An antibody Fv against a Leuconostoc flavodoxin-like protein

The target was a flavodoxin-like domain-containing protein from Leuconostoc, possibly just one domain of it. Its sequence was: MIIYYSLSGHTKAVATQISEKTGDRLYEIELDKPYKNNPLMMVRFTKEKMTGVIPMVKKIDMIDDIIYLGYPIWGKDMSLAMQGFLKANDLSGKTIKPFITSDTSELEISLSTLKKLAPHASIDANFKPENIE

The site was a helical stretch and the loop leading into it. Facing it was an antibody Fv with this starting sequence: VH: EVQLVQSGAEVKKPGSSVKVSCKASGGTSSNYLISWVRQAPGQGLEWMGVINIKRGTPNYAQKFQGRVTITADESTSTAYMELSSLRSEDTAVYYCARLNIENGALDSWGQGTLVTVSS VL: NFMLTQPHSVSESPGKTVTISCTRSSGSIEDGKIQWYQQRPGSAPTTVIYEGKRRSSGVPDRFSGSIDSSSNSASLTISGLKTEDEADYYCQSLDFTEDVLVFGGGTKLTVL

The two are predicted to dock like this:
């Protein structure tokens, strides 16, 4: 199962490539109040981050044992949409294969938040989408 | 501290286009949100649109959608605003201003570029 | 979109106090961040107040901003008026629903 959030389509493109290679189903995280893909979303995101507002996302009932988890890096951490998903959905006992999209950041920048929000999951911190055969 | 330097004044005929440049320098952030604001003689401030210089994706005020094109060159930290199908009512001072992502303020303004549209 | 309504003009004598209002037409004044700009004749605008109440660097303490949720408005207050305060003043906010900047119509302050 591939669970991802995408605003500009970059994370969606990587998620689609994983699905084509593995046959895993896609689940795109949808927000109650979506961001628009325009420059002003940076101001809204910064306000939400500073005030501790976490977006509302749905709890899902059926989560596979192996999860490809995709998200953009915003403000040098995991996007708030993915943080909302992890707070609403318990991934205890699951294997998480994380992948990020960023111009300048590596996966490591978000791993502390990922471990904090999914403390009982097995995180494959060395996973790279390009290495799927 | 961000500084914004705009291209010089222009005189244009109706039906033509104008392209104004805005070069950003200084500051502590590599991300510049550059907004374009115009002011007709004796009138208020009118927002035209915004671009992230690094991302190149613009957003436009609905009034200018279809006539304005905002672009950027990241390598020179320069934003451009092009307004087409000019009319006499487009005579204005055109400002660029940096939008601060933390507070939503236009916290640094260019000197302004007078565009005169006359027959 | 919402509108920000300002009085067209205000005037007051040197040493007195003036208040310029900025009223939001729909949604809450607290949903957006309120900025105030000063524009002297022939010059670009400069920020005097941001986030409703905070003074920009170099702005005198006699400039202050406030928010009144009951009237859905922001105010710029200038005490101890000086002739150098004669300018146009604009409020501005962001519409996070439509992702646009919204300016008030501007207020001409005359110091007589």
């Amino acid at each position: 199962m591939i669970i991802y959030y995408s605003l500009s389509g970059h994370t969606k493109a990587v998620a689609t490539q994983i699905s084509e290679k593995t046959g895993d189903r896609l689940y795109e995280i949808e927000l109650d109040k979506p961001y628009k893909n325009n420059p002003l979303m940076m101001v809204r995101f910064t306000k939400e981050k500073m005030t501790g507002v976490i977006p509302m996302v749905k709890k899902i009932d059926m989560i596979d044992d192996i999860i490809y988890l995709g998200y953009p890096i915003w403000g040098k951490d995991m996007s708030l949409a993915m943080q909302g998903f992890l707070k609403a959905n318990d991934l205890s006992g699951k294997t998480i294969k994380p992948f990020i999209t960023s111009d300048t950041s590596e996966l490591e920048i978000s791993l502390s938040t990922l471990k904090k929000l999914a403390p009982h999951a097995s995180i494959d911190a060395n996973f790279k989408p390009e290495n799927i055969e | 501290e961000v500084q914004l330097v705009q291209s010089g004044a222009e005189v244009k005929k109706p039906g033509s286009s104008v392209k104004v440049s805005c070069k950003a320098s200084g500051g502590t952030s590599s991300n510049y949100l550059i907004s374009w604001v115009r002011q007709a003689p004796g009138q208020g401030l009118e927002w035209m649109g915004v671009i992230n210089i690094k991302r190149g994706t613009p957003n436009y005020a609905q009034k200018f959608q279809g006539r304005v094109t905002i672009t950027a060159d990241e390598s020179t930290s320069t934003a451009y605003m092009e307004l087409s199908s000019l009319r006499s009512e487009d005579t204005a001072v055109y400002y660029c201003a940096r939008l601060n992502i933390e507070n939503g303020a236009l916290d640094s303004w260019g000197q302004g570029t007078l565009v005169t549209v006359s027959s | 979109n919402f509108m920000l309504t300002q009085p067209h003009s205000v005037s007051e004598s040197p040493g007195k106090t003036v208040t310029i209002s900025c009223t939001r037409s729909s949604g809450s004044i607290e949903d957006g961040k309120i900025q105030w700009y000063q524009q002297r004749p022939g010059s670009a605008p400069t920020t005097v107040i941001y986030e409703g109440k905070r003074r920009s660097s170099g702005v005198p303490d006699r400039f202050s901003g406030s928010i009144d949720s009951s009237s859905n408005s922001a105010s710029l207050t200038i005490s101890g008026l000086k002739t150098e305060d004669e300018a146009d003043y604009y409020c501005q906010s962001l519409d996070f629903t439509e992702d646009v900047l919204v300016f008030g119509g501007g207020t001409k302050l005359t110091v007589l």

Nothing here was measured: the structures were modelled, and every effect on binding was a computed judgment of the modelled interface. Antibody residues carry H: for the heavy chain or L: for the light, target residues have no prefix, and numbering is sequential along each chain.

The target's loop offered Lys36, Asn37 and Asn38. The helix presented the hydrophobic Pro39, Leu40, Met42, Val43 and Met50, along with Thr46 and the positively charged Arg44 and Lys47. At the start, H:Leu33, H:Val50 and H:Ile101 together covered Pro39, Leu40 and Met42, while the light chain's CDR3 loop reached from Lys36 to Lys47. This Fv was the first baseline, meaning the best design so far, from which each new design was made and against which it was judged.

The first design, L:Leu101Val, ranked about level with the baseline. The leucine, in CDR-L3, had rested against Leu40, which the shorter valine hardly reached. Nearby contacts shifted, with H:Leu99 settling onto Leu40 and L:Leu94 moving to Val43, perhaps in compensation. The replacement was not kept.

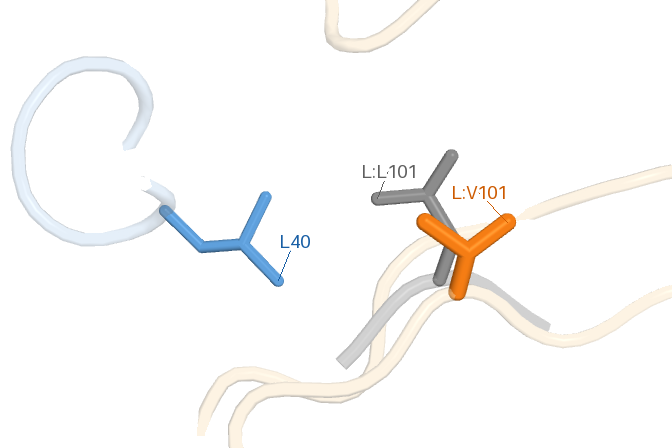
L:Leu101Val beside Leu40, with the old side chain in gray, the new one in orange and the target's residues in blue. Here and below, any dashes link polar atoms that lie close in one sampled model; the text follows the consensus of the predictions, so the two can differ.

Combining H:Leu33Met, H:Leu99Arg and L:Glu98Phe gave a design that scored far below the baseline. H:Leu33 had lain against Pro39 and Met42, H:Leu99 in CDR-H3 had skimmed Leu40 and Val43, and L:Glu98 had just reached Lys36. The variant could not be placed reliably, so its contacts were unknown. A charged arginine beside hydrophobic residues was one plausible cause, though any of the replacements could have contributed.

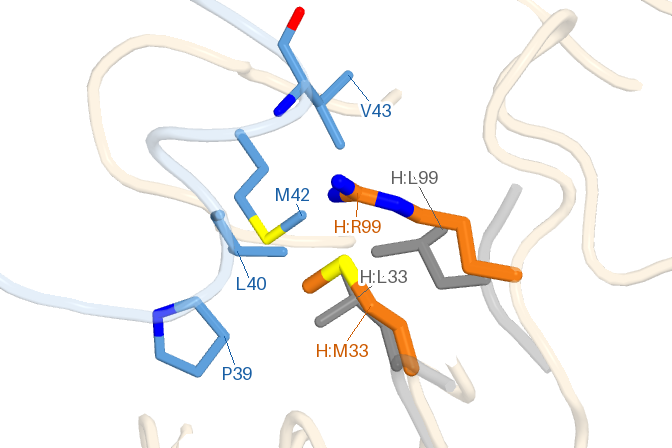
H:Leu33Met and H:Leu99Arg laid onto the earlier design's pose, with Pro39, Leu40, Met42 and Val43.

With H:Arg55Lys and H:Thr57Ile, both in CDR-H2, predicted affinity was essentially unchanged. Lysine kept the positive charge and the salt bridge that arginine had made to the target's Asp103. Isoleucine leaned on Asn37, which threonine had only grazed, but the pair brought no net benefit and was set aside.

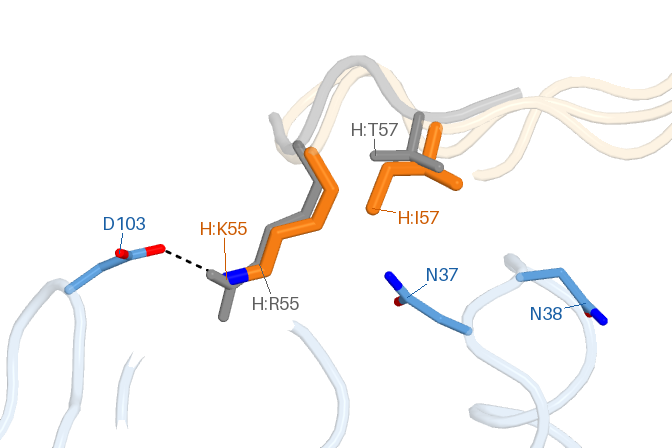
H:Thr57Ile and H:Arg55Lys with the target's Asn37, Asn38 and Asp103.

L:Phe96Tyr scored on a par with the baseline. Either ring at this CDR-L3 position lay across Val43, Arg44 and Lys47. Despite some shuffling of neighbouring contacts, the shared aromatic surface appeared to matter more than the added hydroxyl, and phenylalanine stayed.

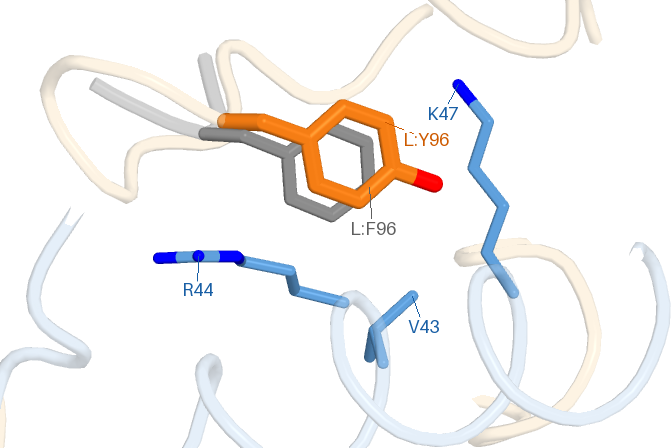
L:Phe96Tyr with Val43, Arg44 and Lys47.

The design carrying H:Arg55Tyr and L:Glu98Leu underperformed in silico. It yielded no dependable binding arrangement. Both replacements removed a charge that had complemented the target: the arginine paired with Asp103, and the glutamate sat at the fringe of Lys36. Losing either attraction might have been responsible.

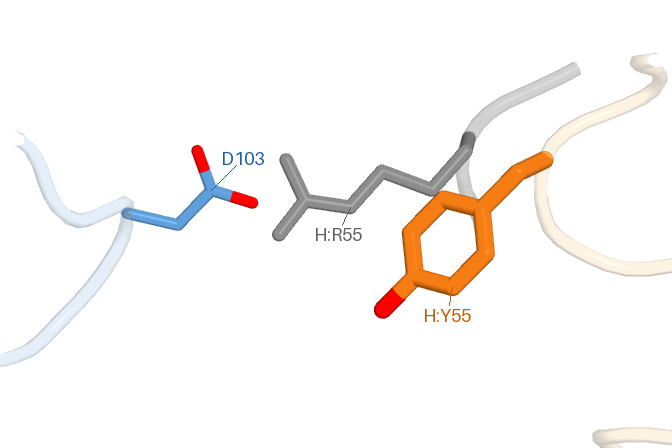
H:Arg55Tyr with the target's Asp103.

For H:Lys54Gln with H:Leu99Phe, predicted affinity decreased sharply. The lysine had made only glancing contact with Asp103, as had the leucine with Leu40 and Val43, and the variant's position on the target was uncertain. Phenylalanine is uncharged, so if H:Leu99 was the sensitive spot both here and with arginine, size or shape was the likelier common problem.

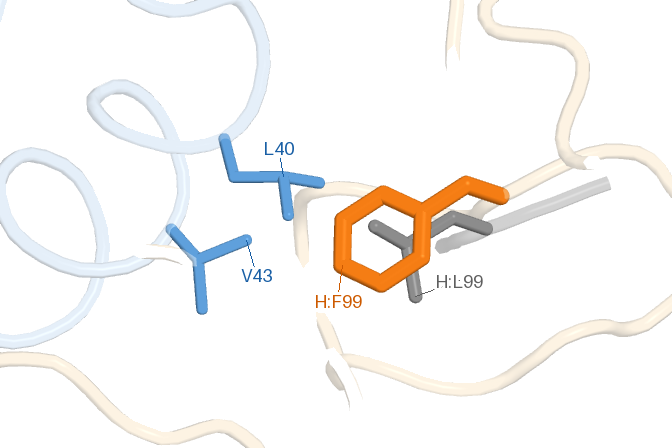
H:Leu99Phe with Leu40 and Val43.

H:Thr57Phe and H:Ile101Val together left the ranking much as it was. The phenylalanine met Asn38, and the smaller valine in CDR-H3 still reached Met42, although neighbouring H:Glu102 came away from Thr46. Both positions seemed to tolerate these hydrophobic alternatives, but neither replacement was carried forward.

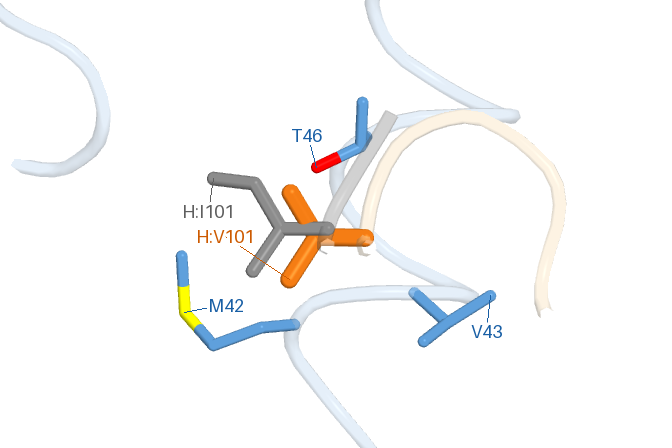
H:Ile101Val with Met42, Val43 and Thr46.

A design with H:Asn59Arg, H:Leu99Arg and H:Ile101Arg was expected to be a far weaker binder. H:Asn59 had sat against Asn38, H:Leu99 near Leu40 and Val43, and H:Ile101 against Met42. No trustworthy complex emerged afterwards. Long, positively charged side chains probably suited neither the helix's hydrophobic face nor its basic surroundings.

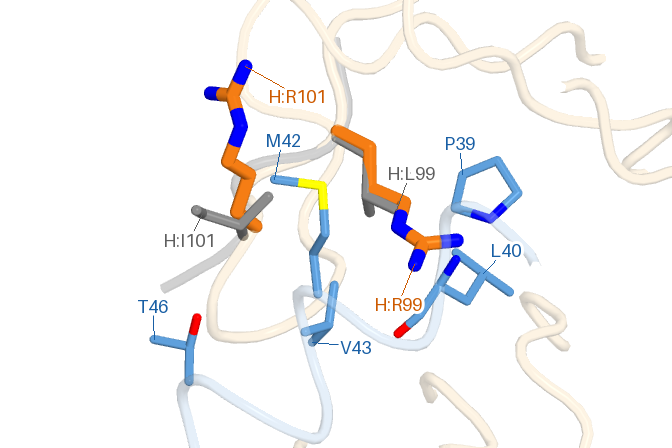
H:Ile101Arg and H:Leu99Arg laid onto the earlier design's pose, with Pro39, Leu40, Met42, Val43 and Thr46.

L:Lys33Asp, in CDR-L1, outperformed the baseline in silico. The original lysine had lain against the target's Lys47, putting like charges side by side. Aspartate formed a salt bridge there instead, and L:Glu51 in CDR-L2 now paired with Lys47 too. Elsewhere, H:Glu102 shifted from Thr46 to Met50 and L:Leu94 gained Val43, while L:Asp99 and L:Leu101 drew back from Leu40. This replacement came alone, so the gain belonged to it, most likely because repulsion became attraction. The design became the baseline.

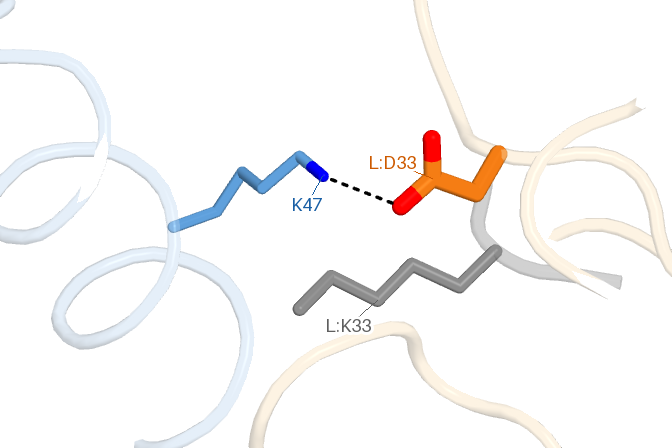
L:Lys33Asp with the target's Lys47.

On that background, L:Val100Met made no appreciable difference to predicted affinity. Valine at this CDR-L3 position only brushed Leu40, and the longer methionine did no more, so valine remained.

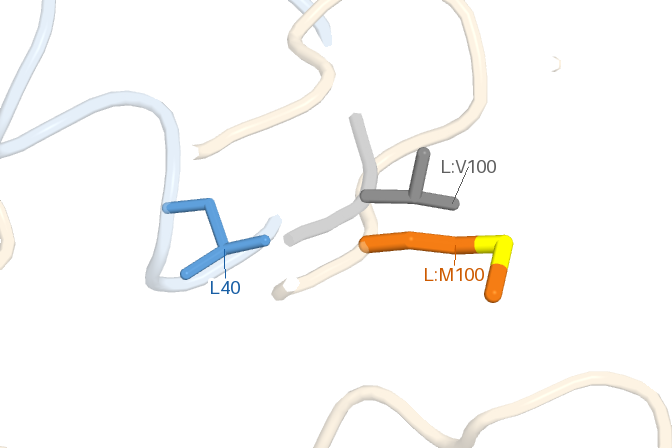
L:Val100Met with Leu40.

The CDR-H3 pair H:Ile101Leu and H:Gly104Glu ranked lower than the baseline. Leucine kept Met42 and added Val43 and Thr46. Glutamate pressed on Val43, which glycine had scarcely met, and made a salt bridge to Lys47. However, L:Glu51 lost its own bridge to that lysine, and H:Asn52 lost Pro39. The new acid may simply have displaced an existing partner while crowding the helix.

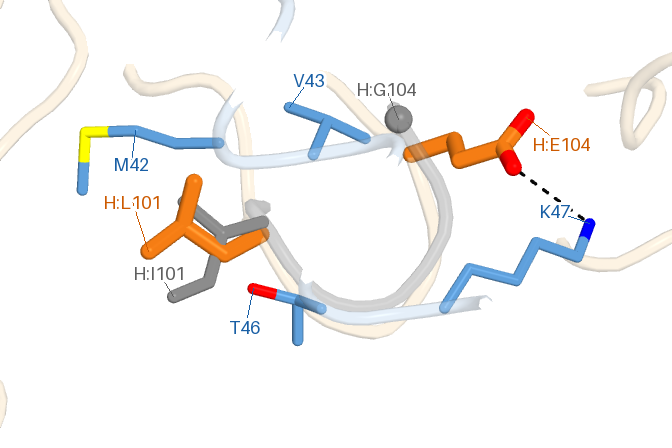
H:Ile101Leu and H:Gly104Glu with Met42, Val43, Thr46 and Lys47.

H:Ser29Phe, in CDR-H1, scored about the same as the baseline. Neither side chain made lasting contact with the target, so the ring apparently had nothing to cover. H:Asn52 lost Pro39 here too, suggesting that this contact mattered little on its own. Serine stayed.

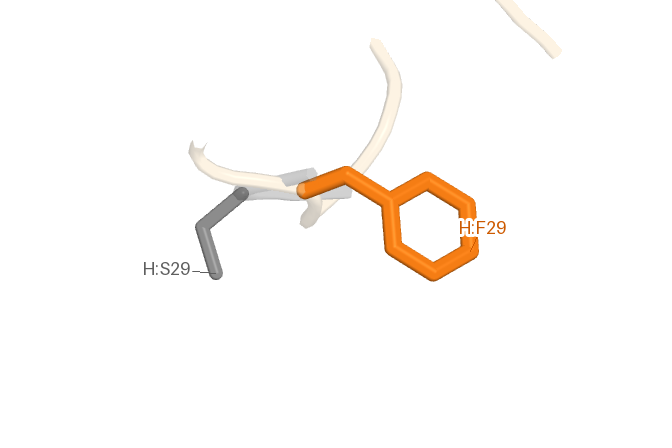
H:Ser29Phe, with no target residue close enough to be drawn.

Predicted affinity decreased with H:Gly104Val and L:Glu51Asp. The shorter acid still bridged to Lys47, and valine bore against Val43 where glycine had left room. Other hydrophobic contacts formed at Leu40 and Val43, but H:Asn31 left Met42, H:Asn52 left Pro39, and L:Asp99 lost a salt bridge to Lys36. Both designs that gave H:Gly104 a side chain had fallen behind, hinting that glycine's small size or flexibility was useful, although neither tested that change alone.

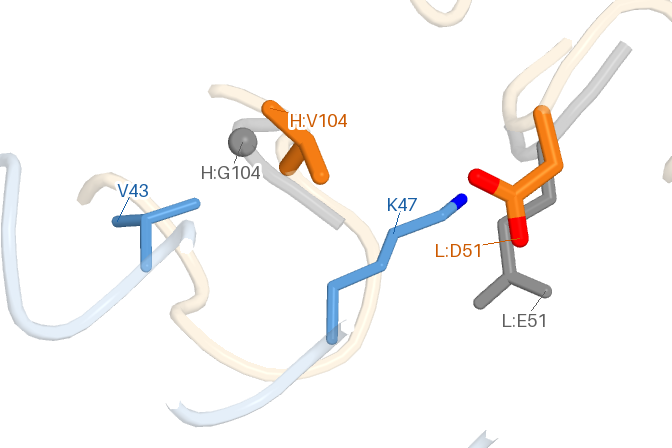
L:Glu51Asp and H:Gly104Val with Val43 and Lys47.

The design with H:Thr57Gln and L:Asp99Ser was expected to be a stronger binder than the baseline. Where threonine had hardly reached Asn37 and Pro39, glutamine hydrogen-bonded to the side chain and backbone of Asn37 and rested on Asn38 and Pro39. Its amide could satisfy this polar loop in a way that isoleucine and phenylalanine could not. Serine kept aspartate's hydrogen bond to Asn38 but gave up its packing on the loop and its salt bridge to Lys36. The credit could not be divided, and both replacements joined L:Lys33Asp in the baseline.

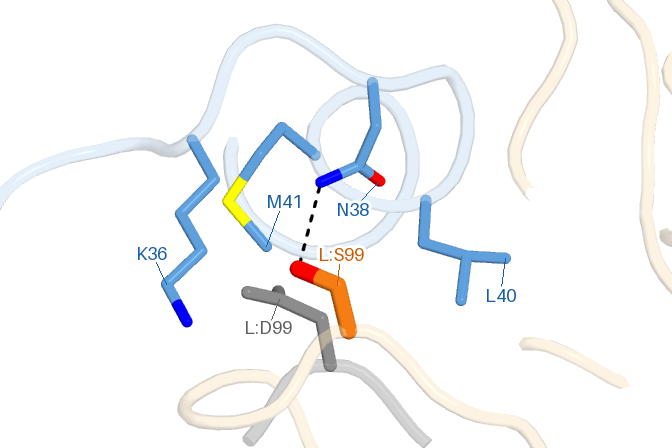
L:Asp99Ser with Lys36, Asn38, Leu40 and Met41.

H:Asn103Val, L:Phe96Tyr and L:Ser99Tyr together ranked alongside this baseline. H:Val103 was as peripheral as the asparagine had been, and L:Tyr96 kept the ring's contacts with Val43 and Arg44. L:Tyr99 traded serine's hydrogen bond to Asn38 for bonds to Arg44 and the Pro34 backbone, and spread over Tyr35, Lys36, Asn38, Leu40 and Met41. The contacts did not explain why this broader footprint earned nothing, and the baseline stood.

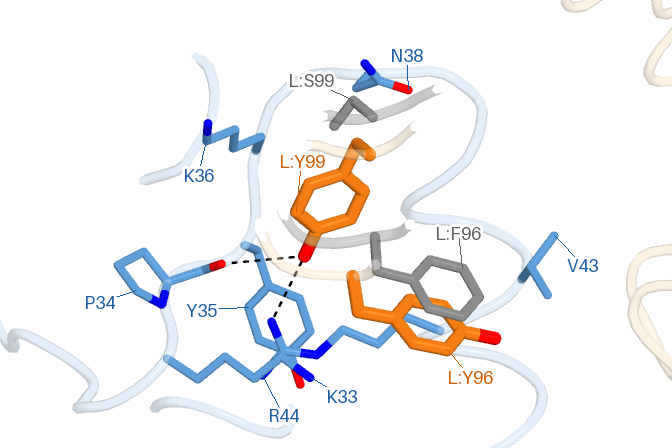
L:Ser99Tyr and L:Phe96Tyr with target residues including Pro34, Tyr35, Lys36, Asn38, Val43 and Arg44.

With H:Ile51Thr, H:Glu102Pro and L:Leu94Ile, predicted affinity increased. The glutamate in CDR-H3 had rested only on Met50, whereas proline lay against Thr46, Lys47 and Met50, and adjacent H:Ile101 extended to Val43 and Thr46. Proline's compact, rigid ring may have shaped the loop to the helix, though its effect was not isolated. H:Thr51, like the isoleucine before it, only skirted Pro39. L:Ile94 kept Leu40 but released Val43, and L:Leu101 returned to Leu40. Meanwhile H:Gln57 lost its bond to the Asn37 backbone and its packing on Asn38 and Pro39. All three replacements were kept.

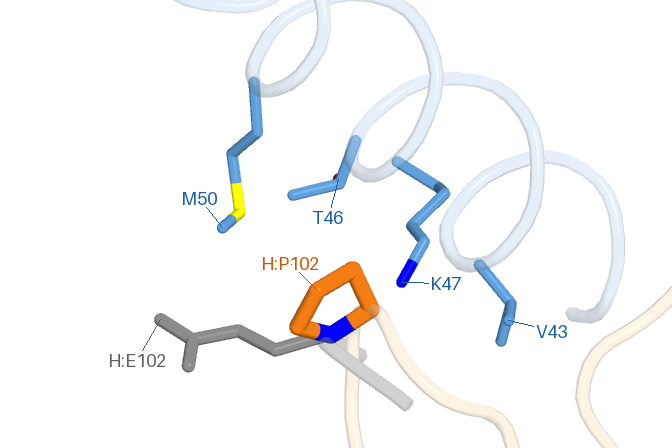
H:Glu102Pro with Val43, Thr46, Lys47 and Met50.

That design was the best overall, carrying H:Ile51Thr, H:Thr57Gln, H:Glu102Pro, L:Lys33Asp, L:Leu94Ile and L:Asp99Ser. It ranked far higher than the starting Fv, and its interface was predicted with moderate confidence. Its sequence was: VH: EVQLVQSGAEVKKPGSSVKVSCKASGGTSSNYLISWVRQAPGQGLEWMGVTNIKRGQPNYAQKFQGRVTITADESTSTAYMELSSLRSEDTAVYYCARLNIPNGALDSWGQGTLVTVSS VL: NFMLTQPHSVSESPGKTVTISCTRSSGSIEDGDIQWYQQRPGSAPTTVIYEGKRRSSGVPDRFSGSIDSSSNSASLTISGLKTEDEADYYCQSIDFTESVLVFGGGTKLTVL

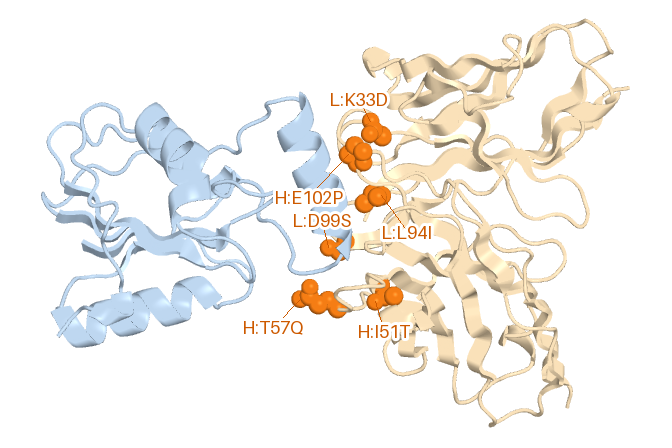
The whole final complex, with the target in pale blue, the binder in pale orange and side chains that differ from the start as orange spheres.

What, then, did this target want from a binder? Most clearly, the predictions favored negative charge around Lys47, supplied by L:Asp33 and L:Glu51. They also favored a nonpolar cover for the helix: H:Leu33 and H:Val50 at Pro39, L:Ile94 and L:Leu101 at Leu40, H:Ile101 and H:Pro102 from Met42 to Met50, and an aromatic ring such as L:Phe96 over Val43 and Arg44. Toward the target's loop, the preferred design offered neutral polar side chains in H:Gln57, H:Asn59 and L:Ser99.

The predictions argued against placing a lysine beside Lys47. Less certainly, because these replacements came in combinations, they discouraged enlarging H:Leu99, giving H:Gly104 a side chain, putting arginines against the hydrophobic face, and removing the charges of H:Arg55 and L:Glu98. Extra contact alone was often unrewarded, and the predictions favored matched charge and modestly sized side chains that fitted the helix.